# Shaping a nanobody against a Gp49 family protein

Our target was a Gp49 family protein from the Bacillus subtilis group.

Target sequence: MCGLLTFNQHEQYLYDTWVLASHSARLGMKTTVVCLTLDNCYEVVGTSTCGDVNEYDRETAVYWATKDALQKVGDIVGYVKQSELQKRA

Starting nanobody, numbered sequentially along the chain: QVQLQESGGGLVQAGGSLRLSCAASGITISGASLAWYRQTPGKQRERIAIIASTGRIAYVDSVKGRFTISRDDAKNTMYLQMNSLIPEDTAVYYCNLIRKGYYDSSSFWGRGTQVTVSS

Predicted complex (target, then binder):
């Protein structure tokens, strides 16, 4: 068992603040998909693919797929925040 | 077992105020996202307010400035303060808790409380 798989502060903030729900599934033998549902019901997908099917581990795969999705959430949140500033100006 | 119990609904004249409460049992609200929904007959349930575990709040435009969502994690309770009520606010109001799981999230609902705003 590897050490703890943790998100950095920015990733944790995004997950705790903007993500309503998370669902995951293994797709094929090497790939895992995570779908993050945002608080306005928009969905963001992340993926991870292992190089060796014999080293597949669901916890690790979901971790990396979730990080992949959270990077996209970060970009979306940045756009939303800029739009909110524009409305106040 | 998880239960969400709404209270505080009722009949109120237009311009009046109500405060709804949602008490959770069998689950802690700490770390969860909480929301209020409302539904009128023949329409889909509409989410009107949400509060994240970090305190971020969002409202639909129709209630902004009139409704205030809050949470008290120590009392395991969420609230909705509804001011300046109008007849269009008449609906059954539901509380909703989303517990985020590492692999999948779970959603829990209250039974609803009727709010009726007379003109």
């Amino acid at each position: 068992m590897c050490g703890l798989l943790t998100f950095n502060q920015h990733e944790q903030y995004l997950y705790d603040t903007w993500v309503l729900a998370s669902h995951s599934a293994r797709l094929g033998m090497k790939t895992t998909v995570v779908c993050l549902t945002l608080d306005n019901c928009y969905e963001v997908v992340g993926t991870s693919t292992c190089g060796d099917v014999n080293e597949y581990d669901r916890e690790t795969a979901v971790y990396w797929a979730t990080k992949d999705a959270l990077q996209k959430v970060g970009d979306i949140v940045g756009y939303v925040k800029q739009s909110e500033l524009q409305k106040r100006a | 077992q998880v239960q969400l119990q709404e209270s505080g609904g009722g009949l109120v004249q237009a311009g009046g105020s109500l405060r709804l409460s949602c008490a959770a049992s069998g689950i802690t609200i700490s770390g969860a996202s909480l929301a209020w929904y409302r539904q009128t007959p023949g329409k889909q349930r509409e989410r009107i307010a949400i509060i994240a575990s970090t305190g971020r709040i969002a409202y639909v435009d129709s209630v902004k400035g009139r409704f205030t969502i809050s949470r008290d994690d120590a009392k395991n309770t969420m609230y909705l303060q509804m001011n300046s009520l109008i007849p269009e606010d008449t609906a059954v109001y539901y509380c909703n808790l989303i517990r985020k799981g590492y692999y999948d999230s779970s959603s829990f609902w209250g039974r609803g409380t009727q709010v009726t705003v007379s003109s």

All the structures here were predicted by computer, and all the outcomes were computed from their interfaces rather than measured.

## The CDR2 edge and the CDR3 loop

We began with two swaps in the nanobody's CDR2, p.Ala52Gly and p.Arg56Ser, and the variant ranked lower than the starting design. Ala52 had rested against target Thr17, while Arg56 had lain along target Thr17 and Trp18 and formed a salt bridge with Asp39. Shortening both side chains plausibly removed that support, but the variant could not be placed reliably, so its contacts were unknown.

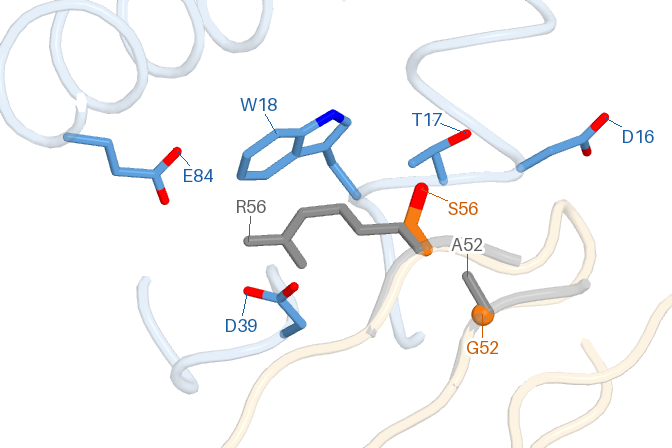
Swaps p.Arg56Ser and p.Ala52Gly laid onto the earlier pose near target Thr17, Trp18 and Asp39, with old side chains gray, new ones orange and target residues blue. Each close-up shows one of several predicted models, with close polar atoms joined by dashes; a bond that most other predictions lack is treated as absent in the text.

Next came p.Ser33Tyr, p.Ser53His and p.Arg56Ile, which together scored far below the start. The two serines had only grazed the target, Ser33 at Val19 and Leu20, and Ser53 at Asp16. Rings may have crowded those margins, and isoleucine could not replace arginine's charge. With no dependable model of the complex, we could not separate these explanations.

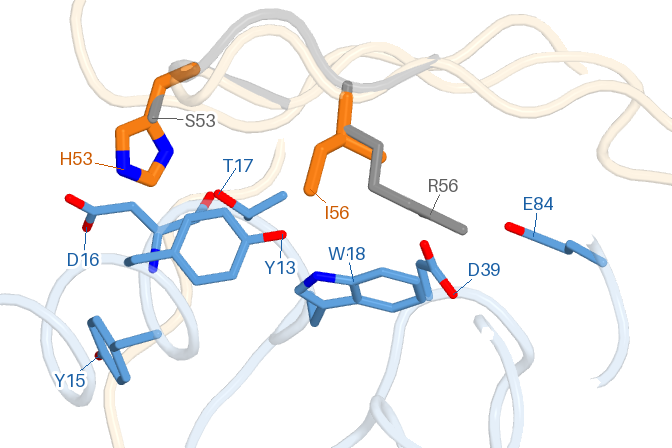
Swaps p.Arg56Ile and p.Ser53His laid onto the earlier pose, near target Asp16, Thr17, Trp18 and Asp39.

Combining p.Arg56Ile with p.Lys100Met and p.Ser105Leu was predicted to be strongly deleterious, and again no clear binding mode emerged. Consider what the nanobody's CDR3 had been doing. Lys100 had donated hydrogen bonds to the backbone of target Tyr15, Asp16 and Val19, and the Ser105 hydroxyl had bonded to the backbone of target Ser22. All three swaps removed a polar group that had a partner, a likely cost.

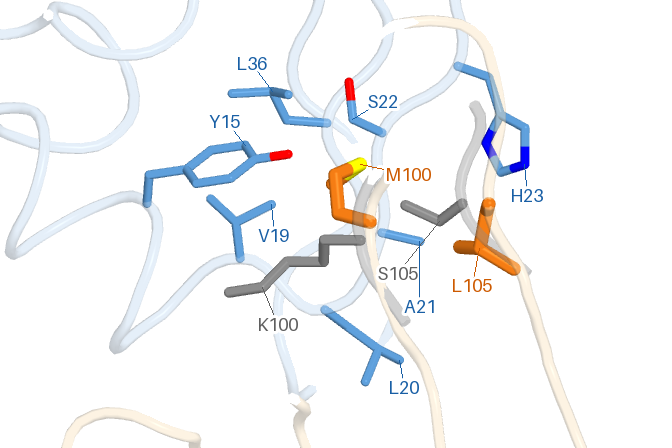
Swaps p.Lys100Met and p.Ser105Leu laid onto the earlier pose, near target Tyr15, Val19, Ala21 and Ser22.

The pair p.Asp104Tyr and p.Ser105Leu was far inferior by the score. The original residues had sat against target His23 and Ala21, respectively, where CDR3 paired with a target strand. Larger side chains may have obstructed that pairing, although the variant's placement was too uncertain to show it.

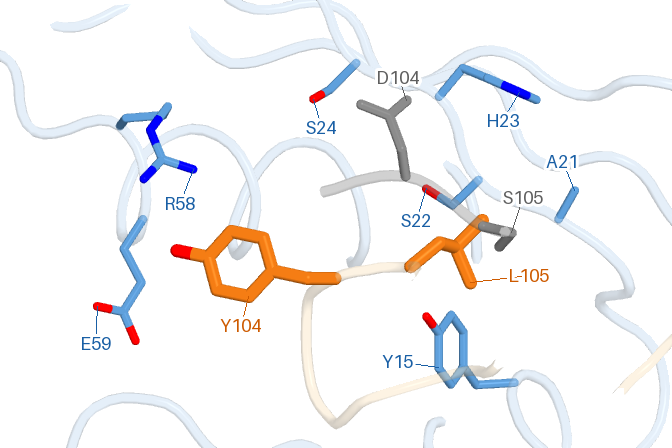
Swaps p.Ser105Leu and p.Asp104Tyr beside target Ala21, Ser22, His23 and Ser24.

Back in CDR2, p.Thr54Ser was predicted to be neutral. Serine still leaned on target Asp16 and Thr17 but lost the hydrogen bond to Thr17, while binder Ser53 gained one to the Asp16 backbone. Perhaps the two changes cancelled. The starting design remained the running best.

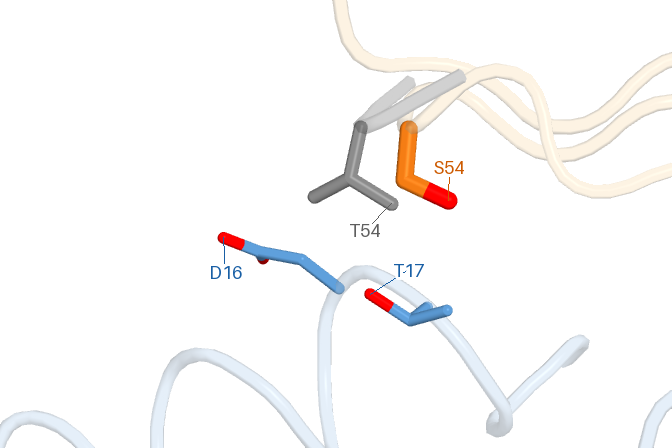
Swap p.Thr54Ser beside target Asp16 and Thr17.

## The aromatic pair at the target helix

With p.Tyr103Phe, the design ranked higher and became the running best. Phenylalanine preserved both backbone-mediated hydrogen bonds to target Ser24 and still lay against Arg58, Glu59 and Val62 on the target helix. The hydroxyl thus seemed dispensable. The contacts did not explain the gain, however: the only change was a lost hydrogen bond from binder Lys100 to target Asp16.

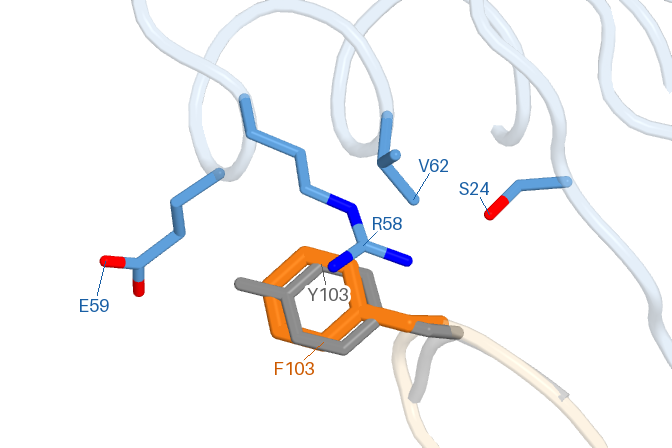
Swap p.Tyr103Phe among target Ser24, Arg58, Glu59 and Val62.

On that background, p.Ala52Ile, p.Ala58Ser and p.Tyr102Phe were predicted to stabilize the complex, and all three were carried forward. Binder Phe102 gave up tyrosine's hydrogen bonds to the helix backbone but stayed against target Glu59, Val62 and Tyr63. Binder Ile52 met target Asp39 instead of Thr17, and Ser58 made no lasting contact.

Other residues adjusted too. Binder Asp104 gained a salt bridge to target Arg58, Thr54 moved its hydrogen bond from target Thr17 to the Asp16 backbone, and both Thr54 and Arg56 lost their packing against Thr17. Hydrophobic contact may have helped, but no single swap could claim the credit.

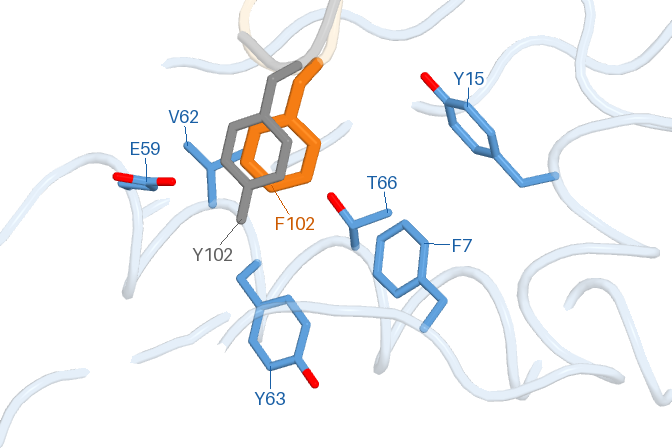
Swap p.Tyr102Phe near target Glu59, Val62, Tyr63 and Thr66.

We then came to p.Ile98Tyr with p.Phe102Gly, which scored far below the running best and gave no trustworthy arrangement. Glycine removed the entire ring that had covered part of the target helix, and tyrosine added bulk where binder Ile98 had met target Leu20. Either a cavity or crowding could have been responsible.

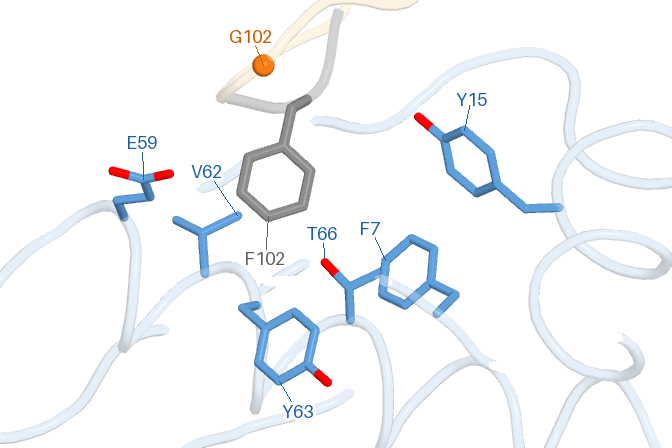
Swap p.Phe102Gly near target Glu59, Val62 and Tyr63.

## Around target Thr17, Leu20 and Asp39

In CDR1, p.Ser33Gly was inferior by the score. Both serine and glycine merely brushed target Leu20, but binder Ile52 shifted from target Asp39 to Thr17, which binder Arg56 also touched again. Glycine may have loosened the neighboring loops; the direct contacts offered little explanation.

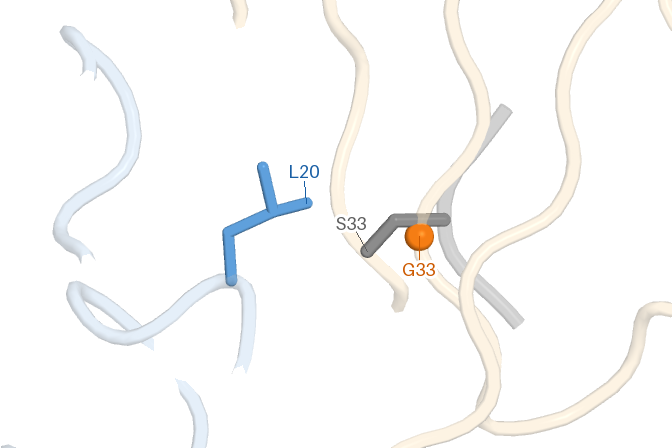
Swap p.Ser33Gly beside target Leu20.

The swap p.Thr54Ser returned on this newer background and ranked level with the running best. Threonine had pressed against target Asp16 and bonded to its backbone, whereas serine only skimmed Asp16 and Thr17. Two neutral results suggested that these particular contacts contributed little. Threonine stayed.

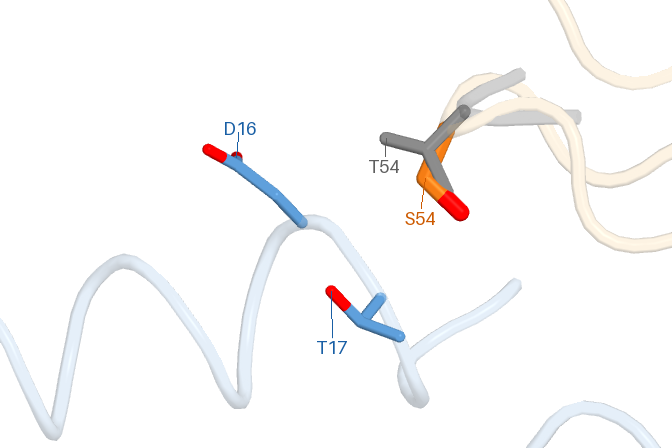
Swap p.Thr54Ser with target Asp16 and Thr17.

Together, p.Ile50Leu and p.Ser106Pro were predicted to be beneficial, and both entered the running best. Binder position 50 moved its contact from target Leu20 to Asp39, while position 106 had no persistent partner before or after. Binder Arg56 gained packing against target Thr17, and Lys100 against target Ala21, although the salt bridge from binder Asp104 to target Arg58 disappeared. Leucine's branching may have fitted better, or proline may have stiffened CDR3; this trial could not distinguish them.

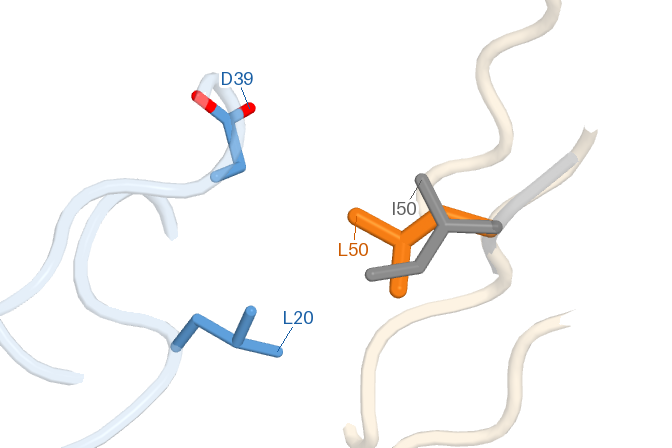
Swap p.Ile50Leu with target Leu20 and Asp39.

## CDR3 along the target strand and helix

The trio p.Arg56Lys, p.Phe103Tyr and p.Ser105Asp ranked far lower, with no reliably modelled complex. Lysine kept the charge but lacked the broad guanidinium group of arginine, which had engaged both target Asp39 and the Thr17 backbone. Tyrosine restored a hydroxyl already disfavored at the helix, and aspartate put a charge where serine had bonded to the target Ser22 backbone. Any of these might have contributed.

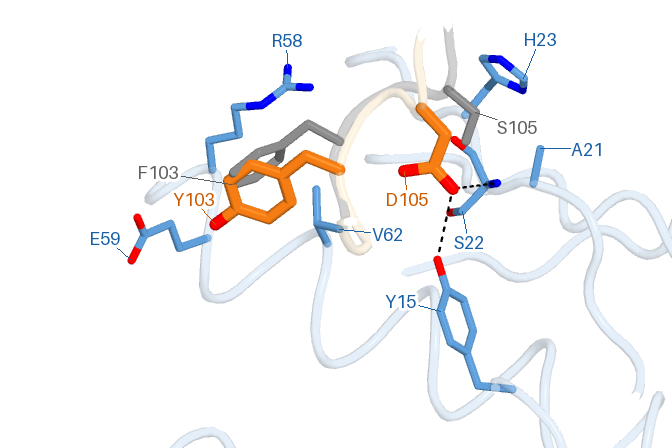
Swaps p.Phe103Tyr and p.Ser105Asp near target Ala21, Ser22, Arg58, Glu59 and Val62.

On its own, p.Asp104Ser scored below the running best. Old and new side chains alike made only glancing contact with target Ser22 and His23, and binder Ile52 even gained a contact with target Trp18. Nothing in those contacts accounted for the decline.

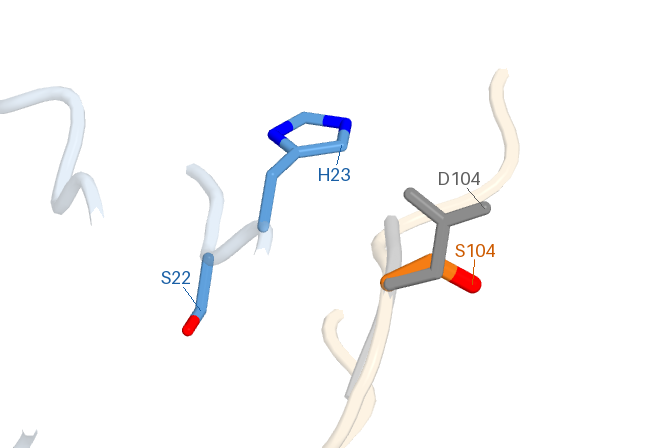
Swap p.Asp104Ser beside target Ser22 and His23.

What about a ring at that position? The swap p.Asp104His was predicted to destabilize the complex, with the same faint touch on target Ser22 and His23. Since a smaller and a larger residue both lost ground, the negative charge may have mattered, perhaps through attraction to target Arg58 even without a steady salt bridge.

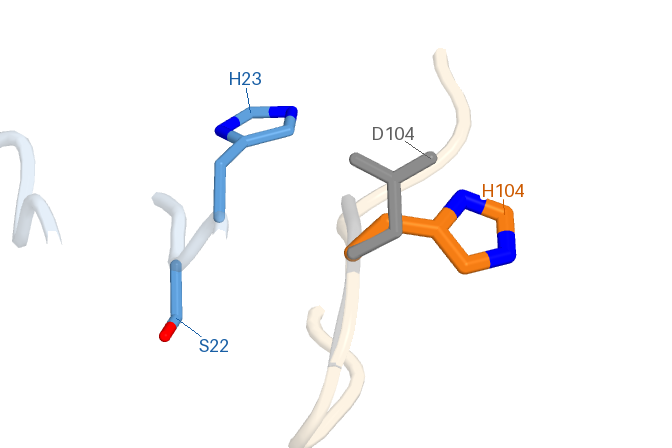
Swap p.Asp104His beside target Ser22 and His23.

Three reversions, p.Leu50Ile, p.Phe102Tyr and p.Phe103Tyr, were together far inferior by the score. Binder Ile50 returned from target Asp39 to Leu20, and Tyr103 kept that position's contacts. But notice binder Tyr102: it left target Val62 and Tyr63 for Phe7 and Tyr15, and its backbone bonded to target Ser22. Binder Arg56 also lost its hydrogen bond to target Thr17. The ring's departure from the helix may have been costly, though its effect was not isolated.

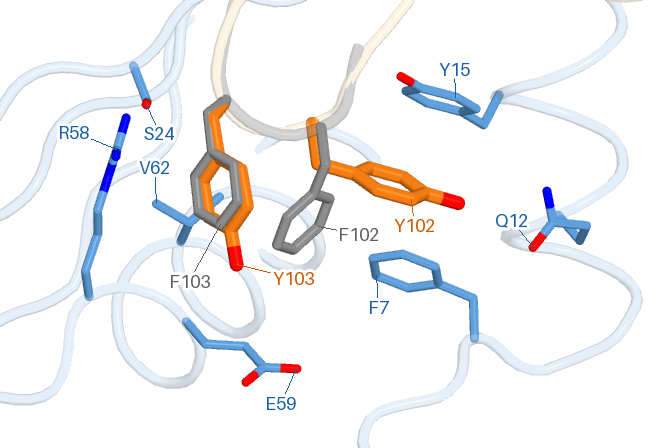
Swaps p.Phe103Tyr and p.Phe102Tyr among target Phe7, Tyr15, Ser24, Arg58, Glu59 and Val62.

With p.Phe103His, the design ranked lower. Histidine remained against target Arg58 and Val62, exchanged packing on Glu59 for a hydrogen bond, and kept only the backbone-to-backbone bond with Ser24. Binder Phe102 moved from the helix to target Phe7 and Tyr15, while binder Ser53 gained a bond to the target Asp16 backbone. Taken with the tyrosine result, this suggested that position 103 preferred a nonpolar ring.

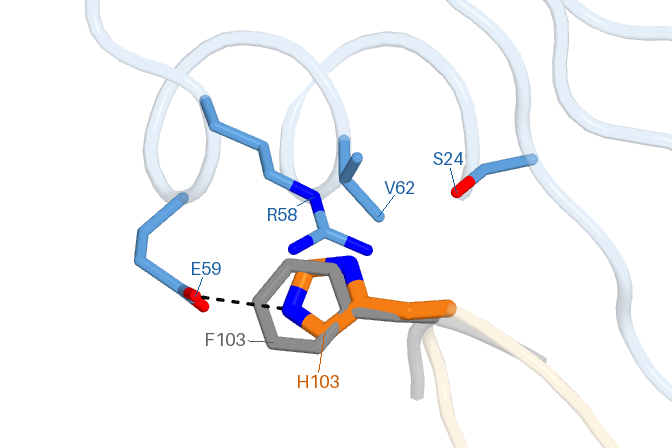
Swap p.Phe103His among target Ser24, Arg58, Glu59 and Val62.

The single swap p.Ser105Met was predicted to be strongly deleterious. Serine had nestled against target Ala21 and held the Ser22 backbone through both its own backbone and its hydroxyl. With methionine, no convincing placement remained. Here position 105 was isolated, and the result agreed with the combinations containing leucine or aspartate: the site probably needed a small hydrogen-bond donor.

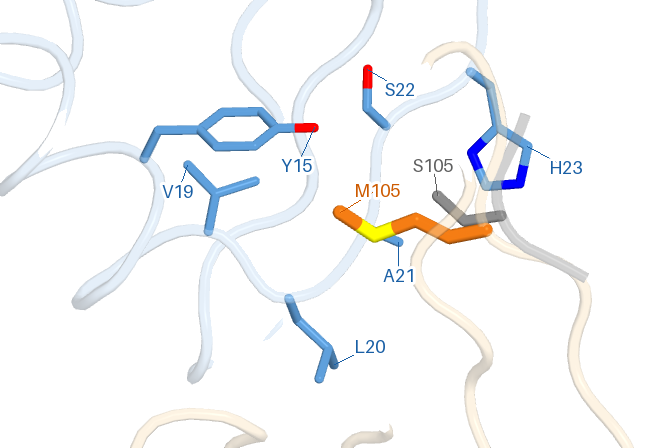
Swap p.Ser105Met laid onto the earlier pose, near target Tyr15, Ala21, Ser22 and His23.

Pairing p.Gly101His with p.Asp104Ser scored far below the running best. Binder position 101 still only grazed target Tyr15 and Ser22, and position 104 target Ser22 and His23. Yet binder Lys100 lost target Ala21, and binder Phe102 left the helix for target Phe7 and Tyr15, adding a backbone bond to Ser22. Because p.Asp104Ser alone had cost less, histidine probably added to the damage, perhaps by disturbing a loop shape that glycine allowed.

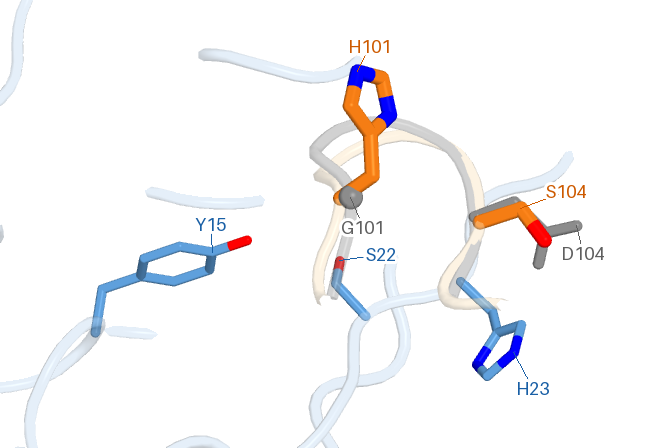
Swaps p.Asp104Ser and p.Gly101His beside target Tyr15, Ser22 and His23.

## The whole interface

The overall best design carried p.Ile50Leu, p.Ala52Ile, p.Ala58Ser, p.Tyr102Phe, p.Tyr103Phe and p.Ser106Pro. It ranked far higher than the start, and its interface was predicted with moderate confidence.

Final sequence: QVQLQESGGGLVQAGGSLRLSCAASGITISGASLAWYRQTPGKQRERIALIISTGRISYVDSVKGRFTISRDDAKNTMYLQMNSLIPEDTAVYYCNLIRKGFFDSPSFWGRGTQVTVSS

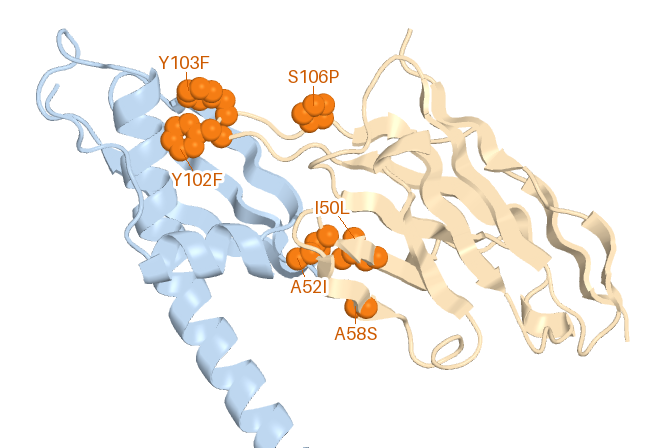
The whole final complex, with the target pale blue, the binder pale orange and side chains that differ from the start as orange spheres.

So what did this target want? The predictions favored a CDR3 paired with the target strand at Ser22 and Ser24, with a small serine at binder position 105. They favored phenylalanines at binder positions 102 and 103 against the helix around target Val62, with the cleaner evidence at 103. Binder Lys100 supplied hydrogen bonds to the target backbone and Ile98 covered target Leu20, though neither was tested alone.

Around target Thr17 and Asp39, the favored design combined aliphatic Leu50 and Ile52 with positively charged Arg56, while framework Arg47 bonded to the Asp39 backbone. Binder position 54 accepted threonine or serine.

The predictions argued against enlarging binder Ser105, putting a polar ring at 103, or replacing Asp104, and every combination that removed Arg56 or drew residue 102 off the helix ranked lower. They also favored keeping binder Ser33 and probably Gly101, so even residues that scarcely met the target were not necessarily free to change.